# Shaping a minibinder against a four helix bundle protein

The target is a four helix bundle protein from the Parcubacteria group.

Target sequence: MRRYSLGVKIDSLFADIIELISMAQFSAKEERPQTLARAITKNDCLKSMLYVLFELKGIEEKHFLELAQKIEEIGRILYGWKNQAGKPFDFTQGKQNRPKSE

Starting binder sequence: NEAIKALKEFLKLASKKKKSKKELKKLFKKVYKVFKKEFKKNYDEEKDKDDYDKVIKVLLDALLIVVQEKLKEEKKKKKKKK

The two are predicted to dock like this:
Amino acid sequence: MRRYSLGVKIDSLFADIIELISMAQFSAKEERPQTLARAITKNDCLKSMLYVLFELKGIEEKHFLELAQKIEEIGRILYGWKNQAGKPFDFTQGKQNRPKSE
Amino acid sequence: NEAIKALKEFLKLASKKKKSKKELKKLFKKVYKVFKKEFKKNYDEEKDKDDYDKVIKVLLDALLIVVQEKLKEEKKKKKKKK
């Protein structure tokens, strides 16, 4: 796999995540947890692609480590935001709907 | 939507040849200002705005690192190829 095409995919994932979080902020609040879950999935994909880029020596270790830290911080923020967005409406206890996969 | 278009244009310009690191930082700063201004205009300190502002800032910081790496890779390829 060429490093250039992997870089294009990484750019696309960044754009996707930014679009998803913007939709979550500026669209209907009822869909916010669902949209944030999609952003979390894309963030996981981004992390994986950066790891592959590092293995292919397309990124220096110092910059990879900085990016990995930021990707993990993004994940923590998105996960907390998703929980907060679902909390005040769905909080009668109980049914937690964790997506299985993917 | 105007902010997202500006970001996509920045990514497109950044993957083109040979912008200096300083030029990219200037362009990124302009995009970041437009982005914050557009979103602040649409929302007045709602509770979810704080998380959005935090995550978009970290995303843009990460994008700057990715752009810097692409410029370094292009330099290395030029040096290797004659």
């Amino acid at each position: 796999m060429r490093r250039y095409s992997l870089g294009v995919k990484i750019d696309s994932l960044f754009a996707d995540i930014i679009e998803l979080i913007s939709m979550a902020q500026f669209s209907a609040k009822e869909e916010r947890p669902q949209t944030l879950a999609r952003a979390i999935t894309k963030n996981d994909c981004l992390k994986s692609m950066l790891y592959v880029l590092f293995e292919l020596k397309g990124i220096e270790e110092k910059h990879f480590l900085e990016l990995a830290q930021k990707i993990e911080e993004i994940g923590r923020i998105l996960y907390g935001w998703k929980n907060q967005a679902g909390k005040p409406f769905d909080f009668t206890q109980g049914k937690q709907n964790r997506p299985k996969s993917e | 939507n105007e902010a997202i278009k500006a970001l996509k244009e920045f990514l497109k310009l950044a993957s083109k040849k040979k912008k200096s690191k300083k030029e990219l930082k200037k362009l990124f700063k302009k995009v970041y200002k437009v982005f914050k201004k557009e979103f602040k205009k649409n929302y007045d300190e709602e509770k979810d705005k704080d998380d959005y502002d935090k995550v978009i800032k970290v995303l843009l910081d990460a994008l700057l690192i990715v752009v810097q790496e692409k410029l370094k890779e292009e330099k290395k390829k030029k040096k290797k190829k004659k």

All structures and binding outcomes here are computed, and none has been tested by experiment.

## Round 1

After I56R + E69L, does the binder attach better than the starting design? No, it is predicted to attach about as before.

Both replacements lie in binder helix 3. I56 rests against target I18 and I21, whereas arginine only grazes I21. Leucine at 69 stays against target I59 and H63, escaping the like charge of target E60 but giving up a hydrogen bond to H63. Gains and losses may cancel. The starting design remains the incumbent.

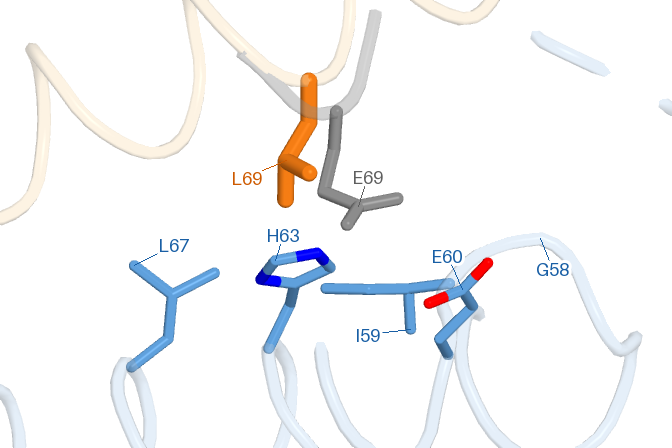
E69L beside target I59, E60 and H63, with the old side chain gray, the new one orange and target residues blue. The close-ups each come from a single predicted structure, whose polar contacts are dashed; the text follows the consensus of the predictions, so the two can differ.

## Round 2

What consequence does D51I + K70R have for binding? Predicted binding becomes stronger.

Position 51 in helix 3 touches target W81 before and after, and isoleucine plausibly suits that aromatic ring better than a charged aspartate. In the loop after helix 3, arginine preserves the salt bridge to target D11 but loses lysine's contact with target G7. Binder D48 also gains a hydrogen bond to target Q84. Neither replacement can be credited alone, and both enter the incumbent.

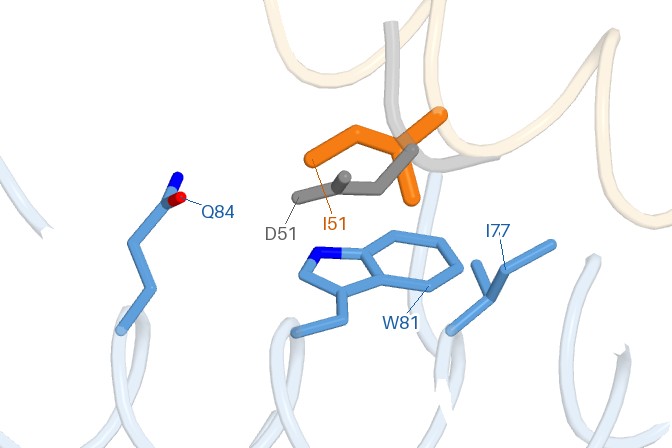
D51I with target I77, W81 and Q84.

## Round 3

In what direction, if any, would Y52R + E69L move binding? Downward, according to the prediction.

Y52 in helix 3 nestles among target I21, S22, Q25 and W81 and hydrogen-bonds to S22. Arginine reaches only Q25, though it forms a hydrogen bond there. Leucine at 69 drops hydrogen bonds to target H63 and the backbone of E60. Since E69L was part of a neutral pair earlier, the lost aromatic packing is the likelier cause. The incumbent stays.

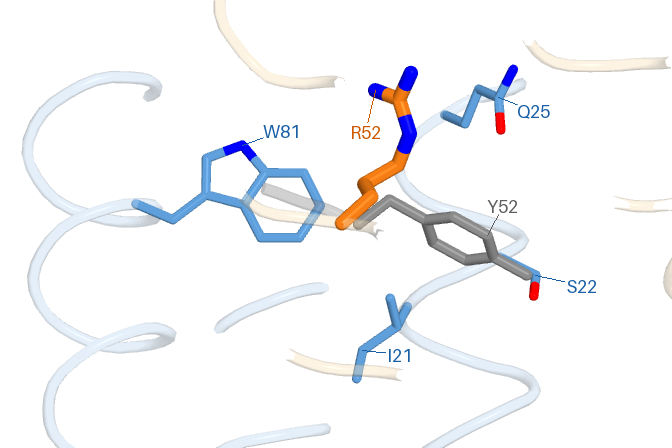
Y52R with target I21, S22, Q25 and W81.

## Round 4

Would L11N + K49S + Y52W hurt how the binder sticks? Yes, it is predicted to hurt.

Tryptophan keeps most of tyrosine's partners, including the hydrogen bond to target S22, and adds target F26. In helix 1, position 11 goes from brushing target D11 to lying against A15, while position 49 in helix 3 hardly reaches target Q25 either way. Elsewhere, binder D48 loses its bond to target Q84. The larger ring may displace its neighbors, but the cause is unresolved, and none of the replacements is kept.

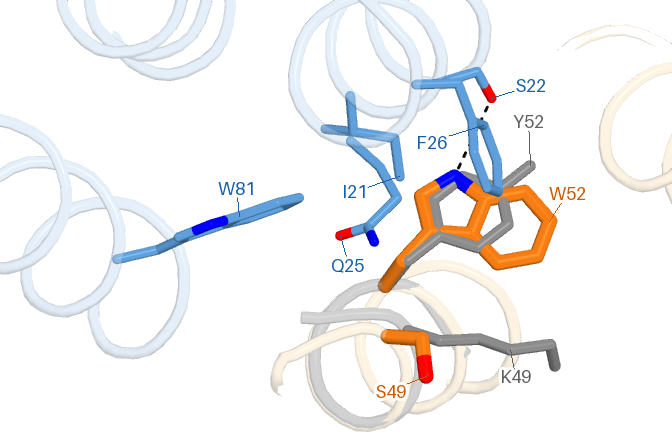
Y52W + K49S with target I21, S22, Q25, F26 and W81.

## Round 5

Does the binder attach better after Y43P + D44L? Yes, it is expected to attach better.

Both sit in the loop before helix 3. Proline retains tyrosine's contacts with target Q25 and F26. D44 has no lasting partner, but leucine reaches target Q25 and W81, and binder N42 gains a hydrogen bond to Q25. A stiffer loop and more nonpolar cover for W81 could both contribute. The pair is carried forward.

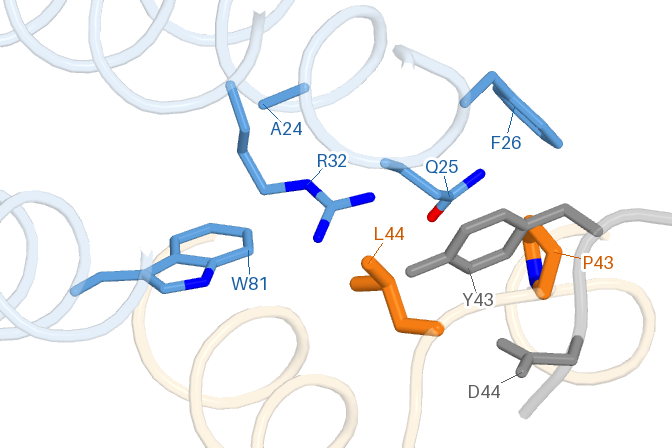
Y43P + D44L with target Q25, F26 and W81.

## Round 6

What does N42S + E73K do to binding? Modelled binding becomes stronger.

In the loop, serine keeps the hydrogen bond to target Q25 with a smaller side chain. In helix 4, glutamate only skims target K57 and G58, whereas lysine settles against G58 and I59. A positive charge may be more welcome near target E60, although no salt bridge appears. Both replacements join the incumbent.

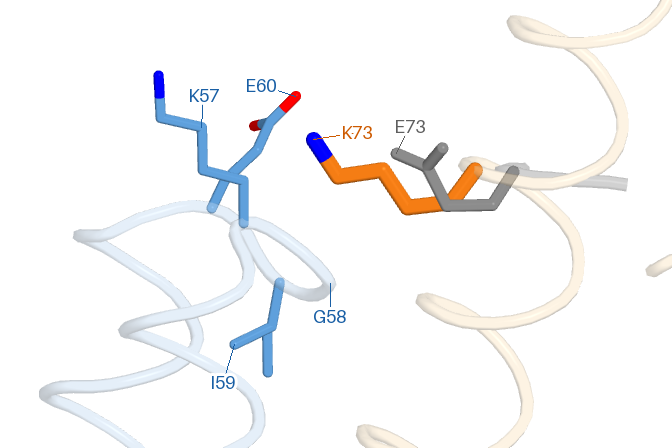
E73K with target K57, G58, I59 and E60.

## Round 7

Which way, if any, would D61Q + V66Y move binding? In the prediction, it stays put.

Along helix 3, glutamine forms a hydrogen bond to target K70, which aspartate scarcely reaches. Tyrosine keeps valine's contacts with target F14 and L67 and adds I10 and L53. However, binder K54 loses its salt bridge to target E73, which may offset the gains. The incumbent is unchanged.

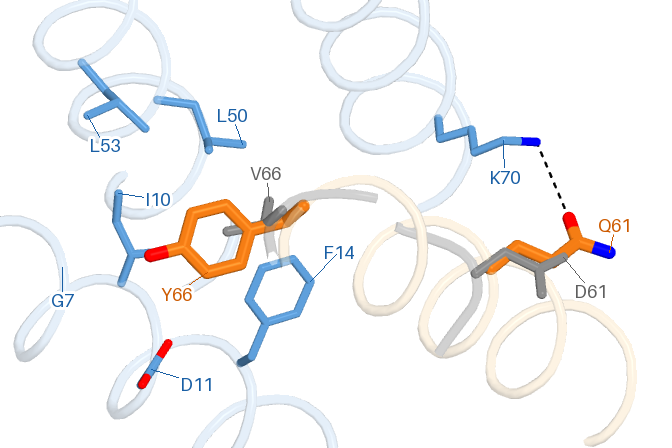
D61Q + V66Y with target I10, F14, L53 and K70.

## Round 8

Would E9K + I56M + L59A hurt the binder's hold? No, it is actually predicted to help.

In helix 3, I56 now touches only target I21, while methionine spans I18, I21 and S22. Alanine at 59 keeps target I18 but surrenders leucine's contacts with F14, I17 and I74. Position 9 in helix 1 makes no lasting contact. Binder E38 gains hydrogen bonds to target S22 and Q25, so the redistributed bulk may let the binder seat differently. All three replacements are adopted.

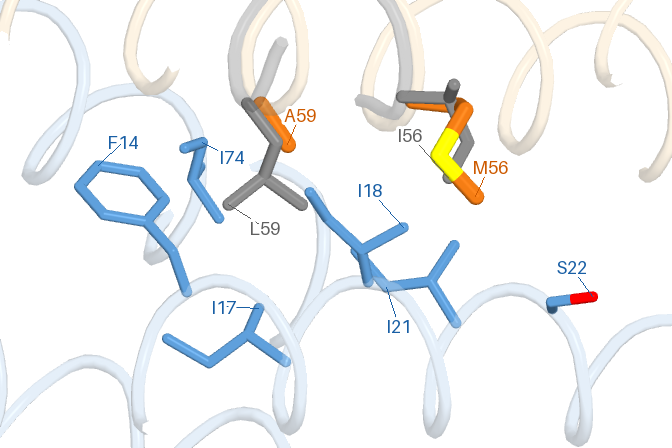
I56M + L59A with target F14, I17, I18, I21, S22 and I74.

## Round 9

After L11A + K72F, does the binder attach better? No, it is predicted to attach less well.

L11 in helix 1 leans on target D11, a contact that the shorter alanine loses. In helix 4, lysine grazes target H63, and phenylalanine finds no stable partner. Binder E38 also loses its bond to target Q25. Trimming a contacting side chain while leaving a nonpolar ring unused may explain the decline. The incumbent stands.

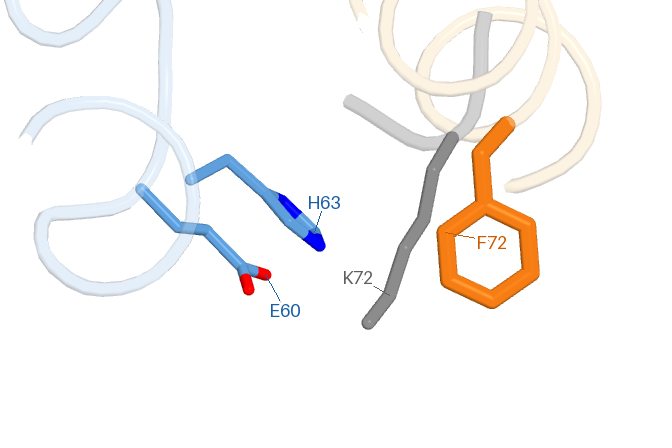
K72F with target E60 and H63.

## Round 10

What consequence does I65W have for binding? Essentially none, as computed binding is about unchanged.

In helix 3, tryptophan retains isoleucine's contacts with target E66, L67 and K70 and adds H63, while binder V58 loses touch with target K70. This partly polar patch seems to accommodate a large ring without rewarding it. The incumbent keeps isoleucine.

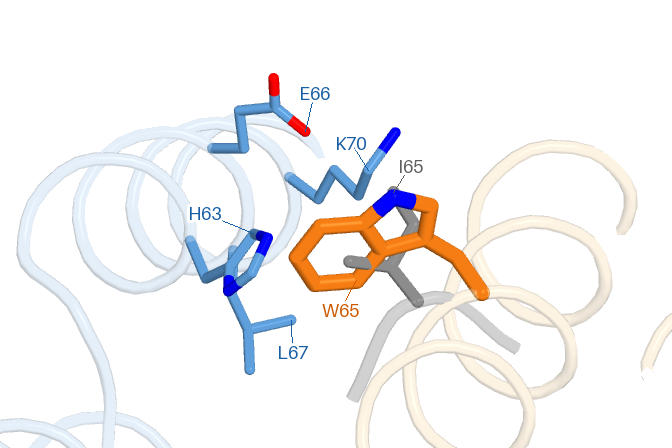
I65W with target H63, E66, L67 and K70.

## Round 11

In what direction would I51M + L60I move binding, if at all? Sharply downward, the prediction says.

Both are in helix 3. Methionine still meets target W81 and extends to G80, while isoleucine at 60 nearly loses leucine's contact with target I18. Binder L7 and L11 lose target A15 and D11, respectively. Branching close to the backbone at 60 might disturb how the helices sit, but these modest shifts do not explain so large a drop. Neither replacement is kept.

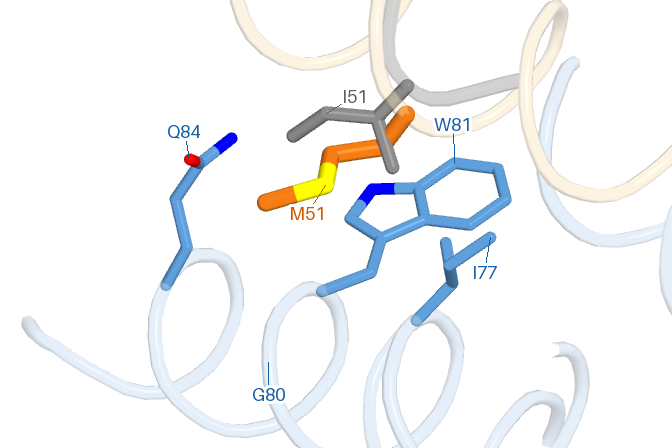
I51M with target I77, G80, W81 and Q84.

## Round 12

Would L44P + M56I hurt how the binder sticks? Yes, it is expected to hurt.

Proline in the loop loses leucine's contacts with target Q25 and W81. Isoleucine in helix 3 holds target I21 but lets go of I18 and S22. Binder E46 gains salt bridges to target K29 and R32, which apparently cannot make up for the lost packing and the lost hydrogen bonds of binder E38. The incumbent retains L44 and M56.

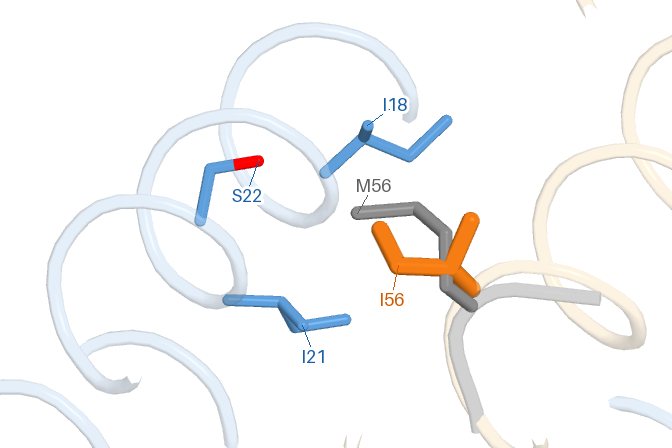
M56I with target I18, I21 and S22.

## Round 13

Does Y52E + K54S make the binder attach better? No, predicted attachment is about as before.

In helix 3, glutamate lies against target I21, Q25 and W81 as tyrosine does, though without the hydrogen bond to Q25. Serine largely gives up lysine's contact with target I77. Both lost interactions seem dispensable in this setting, but the pair brings no advantage and the incumbent stays.

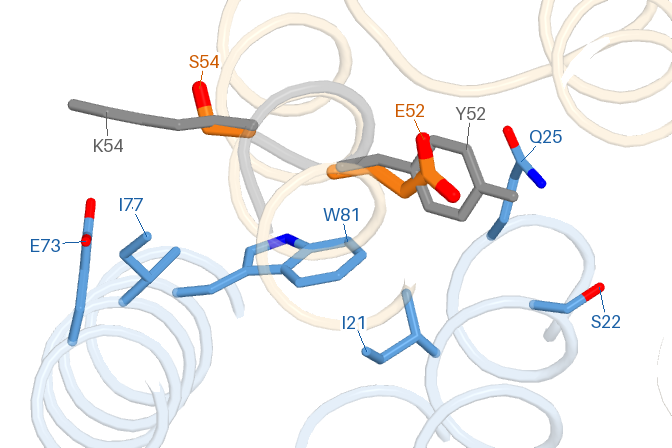
Y52E + K54S with target I21, Q25, I77 and W81.

## Round 14

What effect does E38L have on binding? Binding is predicted to become stronger.

E38 in helix 2 hydrogen-bonds to target S22 and Q25 and touches F26. Leucine keeps only the F26 contact, and binder V66 gains target I10. This lone replacement suggests that a nonpolar neighbor for F26 is worth more than those hydrogen bonds, perhaps because stripping water from a charged group is costly. L38 enters the incumbent.

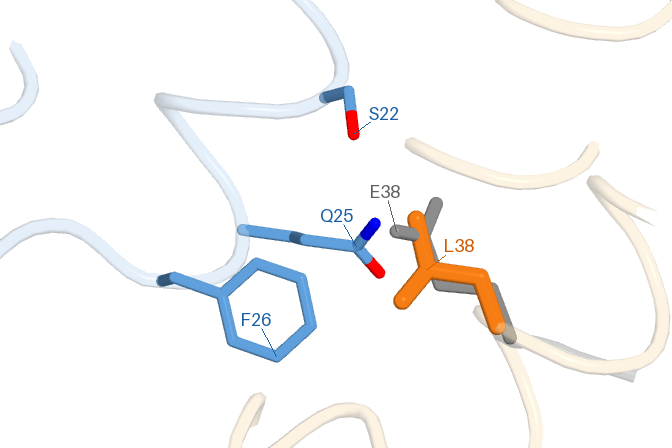
E38L with target S22, Q25 and F26.

## Round 15

Which way, if any, would Y52F + V58T move binding? Steeply downward, by the prediction.

In helix 3, phenylalanine preserves the contacts with target I21, Q25 and W81 but lacks the hydroxyl that bonds to Q25. Threonine keeps target K70 and I74, loses target E73 and introduces a polar group near the nonpolar I74. Either change could matter, though round 13 shows that losing the Q25 bond need not be costly. The incumbent holds.

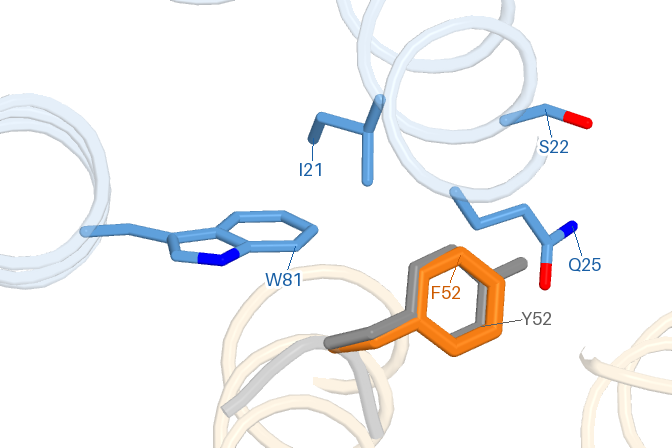
Y52F with target I21, S22, Q25 and W81.

## Round 16

Would V58T + K80A hurt the binder's hold? No, it is predicted to have no real effect.

Threonine again loses target E73 while keeping K70 and I74, and binder K54 again forms a salt bridge with target E73. Position 80 in helix 4 has no lasting target contact either way. V58T thus looks tolerable, which points to Y52F, alone or in combination, as the likely cause of the previous drop. Neither replacement is adopted.

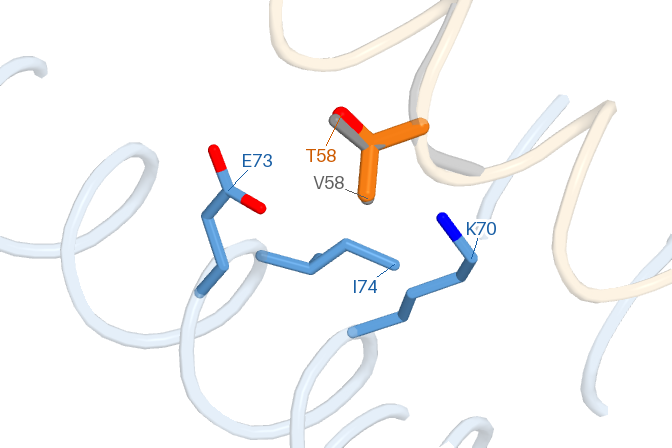
V58T with target K70, E73 and I74.

## What this target wants from a binder

The best design is the incumbent from round 14, predicted to bind far better than the start. It carries E9K + E38L + N42S + Y43P + D44L + D51I + I56M + L59A + K70R + E73K.

Final binder sequence: NEAIKALKKFLKLASKKKKSKKELKKLFKKVYKVFKKLFKKSPLEEKDKDIYDKVMKVALDALLIVVQERLKKEKKKKKKKK

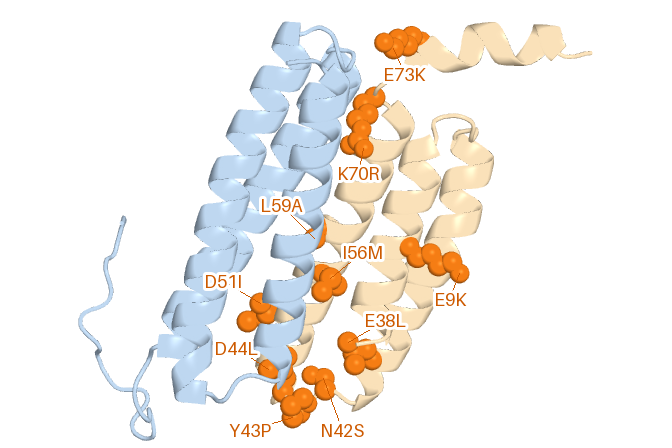
The final complex, with the target pale blue, the binder pale orange and side chains that differ from the start as orange spheres.

The predictions favor a nonpolar face on binder helix 3. There, I51, V55, M56, V58, L60, A62, L63 and V66 cover a target surface that includes F14, I18, I21, I74, I77 and W81, supported by binder I4, L7, L11 and F35. Fit seems to matter more than bulk, since the best design has alanine at 59, and designs with large rings at 65 or 66 gain nothing.

Around target Q25, F26 and W81, the favored binder has leucine at 38 and a loop of S42, P43 and L44, although only L38's benefit is isolated. Position 52 appears to prefer a side chain that packs between target I21 and W81 and ends in a polar oxygen: tyrosine is retained and glutamate tolerated. Salt bridges flank this core, from binder D48 to target R32 and from binder R70 to target D11.

The predictions argue most strongly against I51M + L60I and against phenylalanine at 52. They also disfavor designs with arginine or tryptophan at 52, and those that strip packing from binder positions 11, 44 and 56, though each of these cautions rests on replacements made in combination.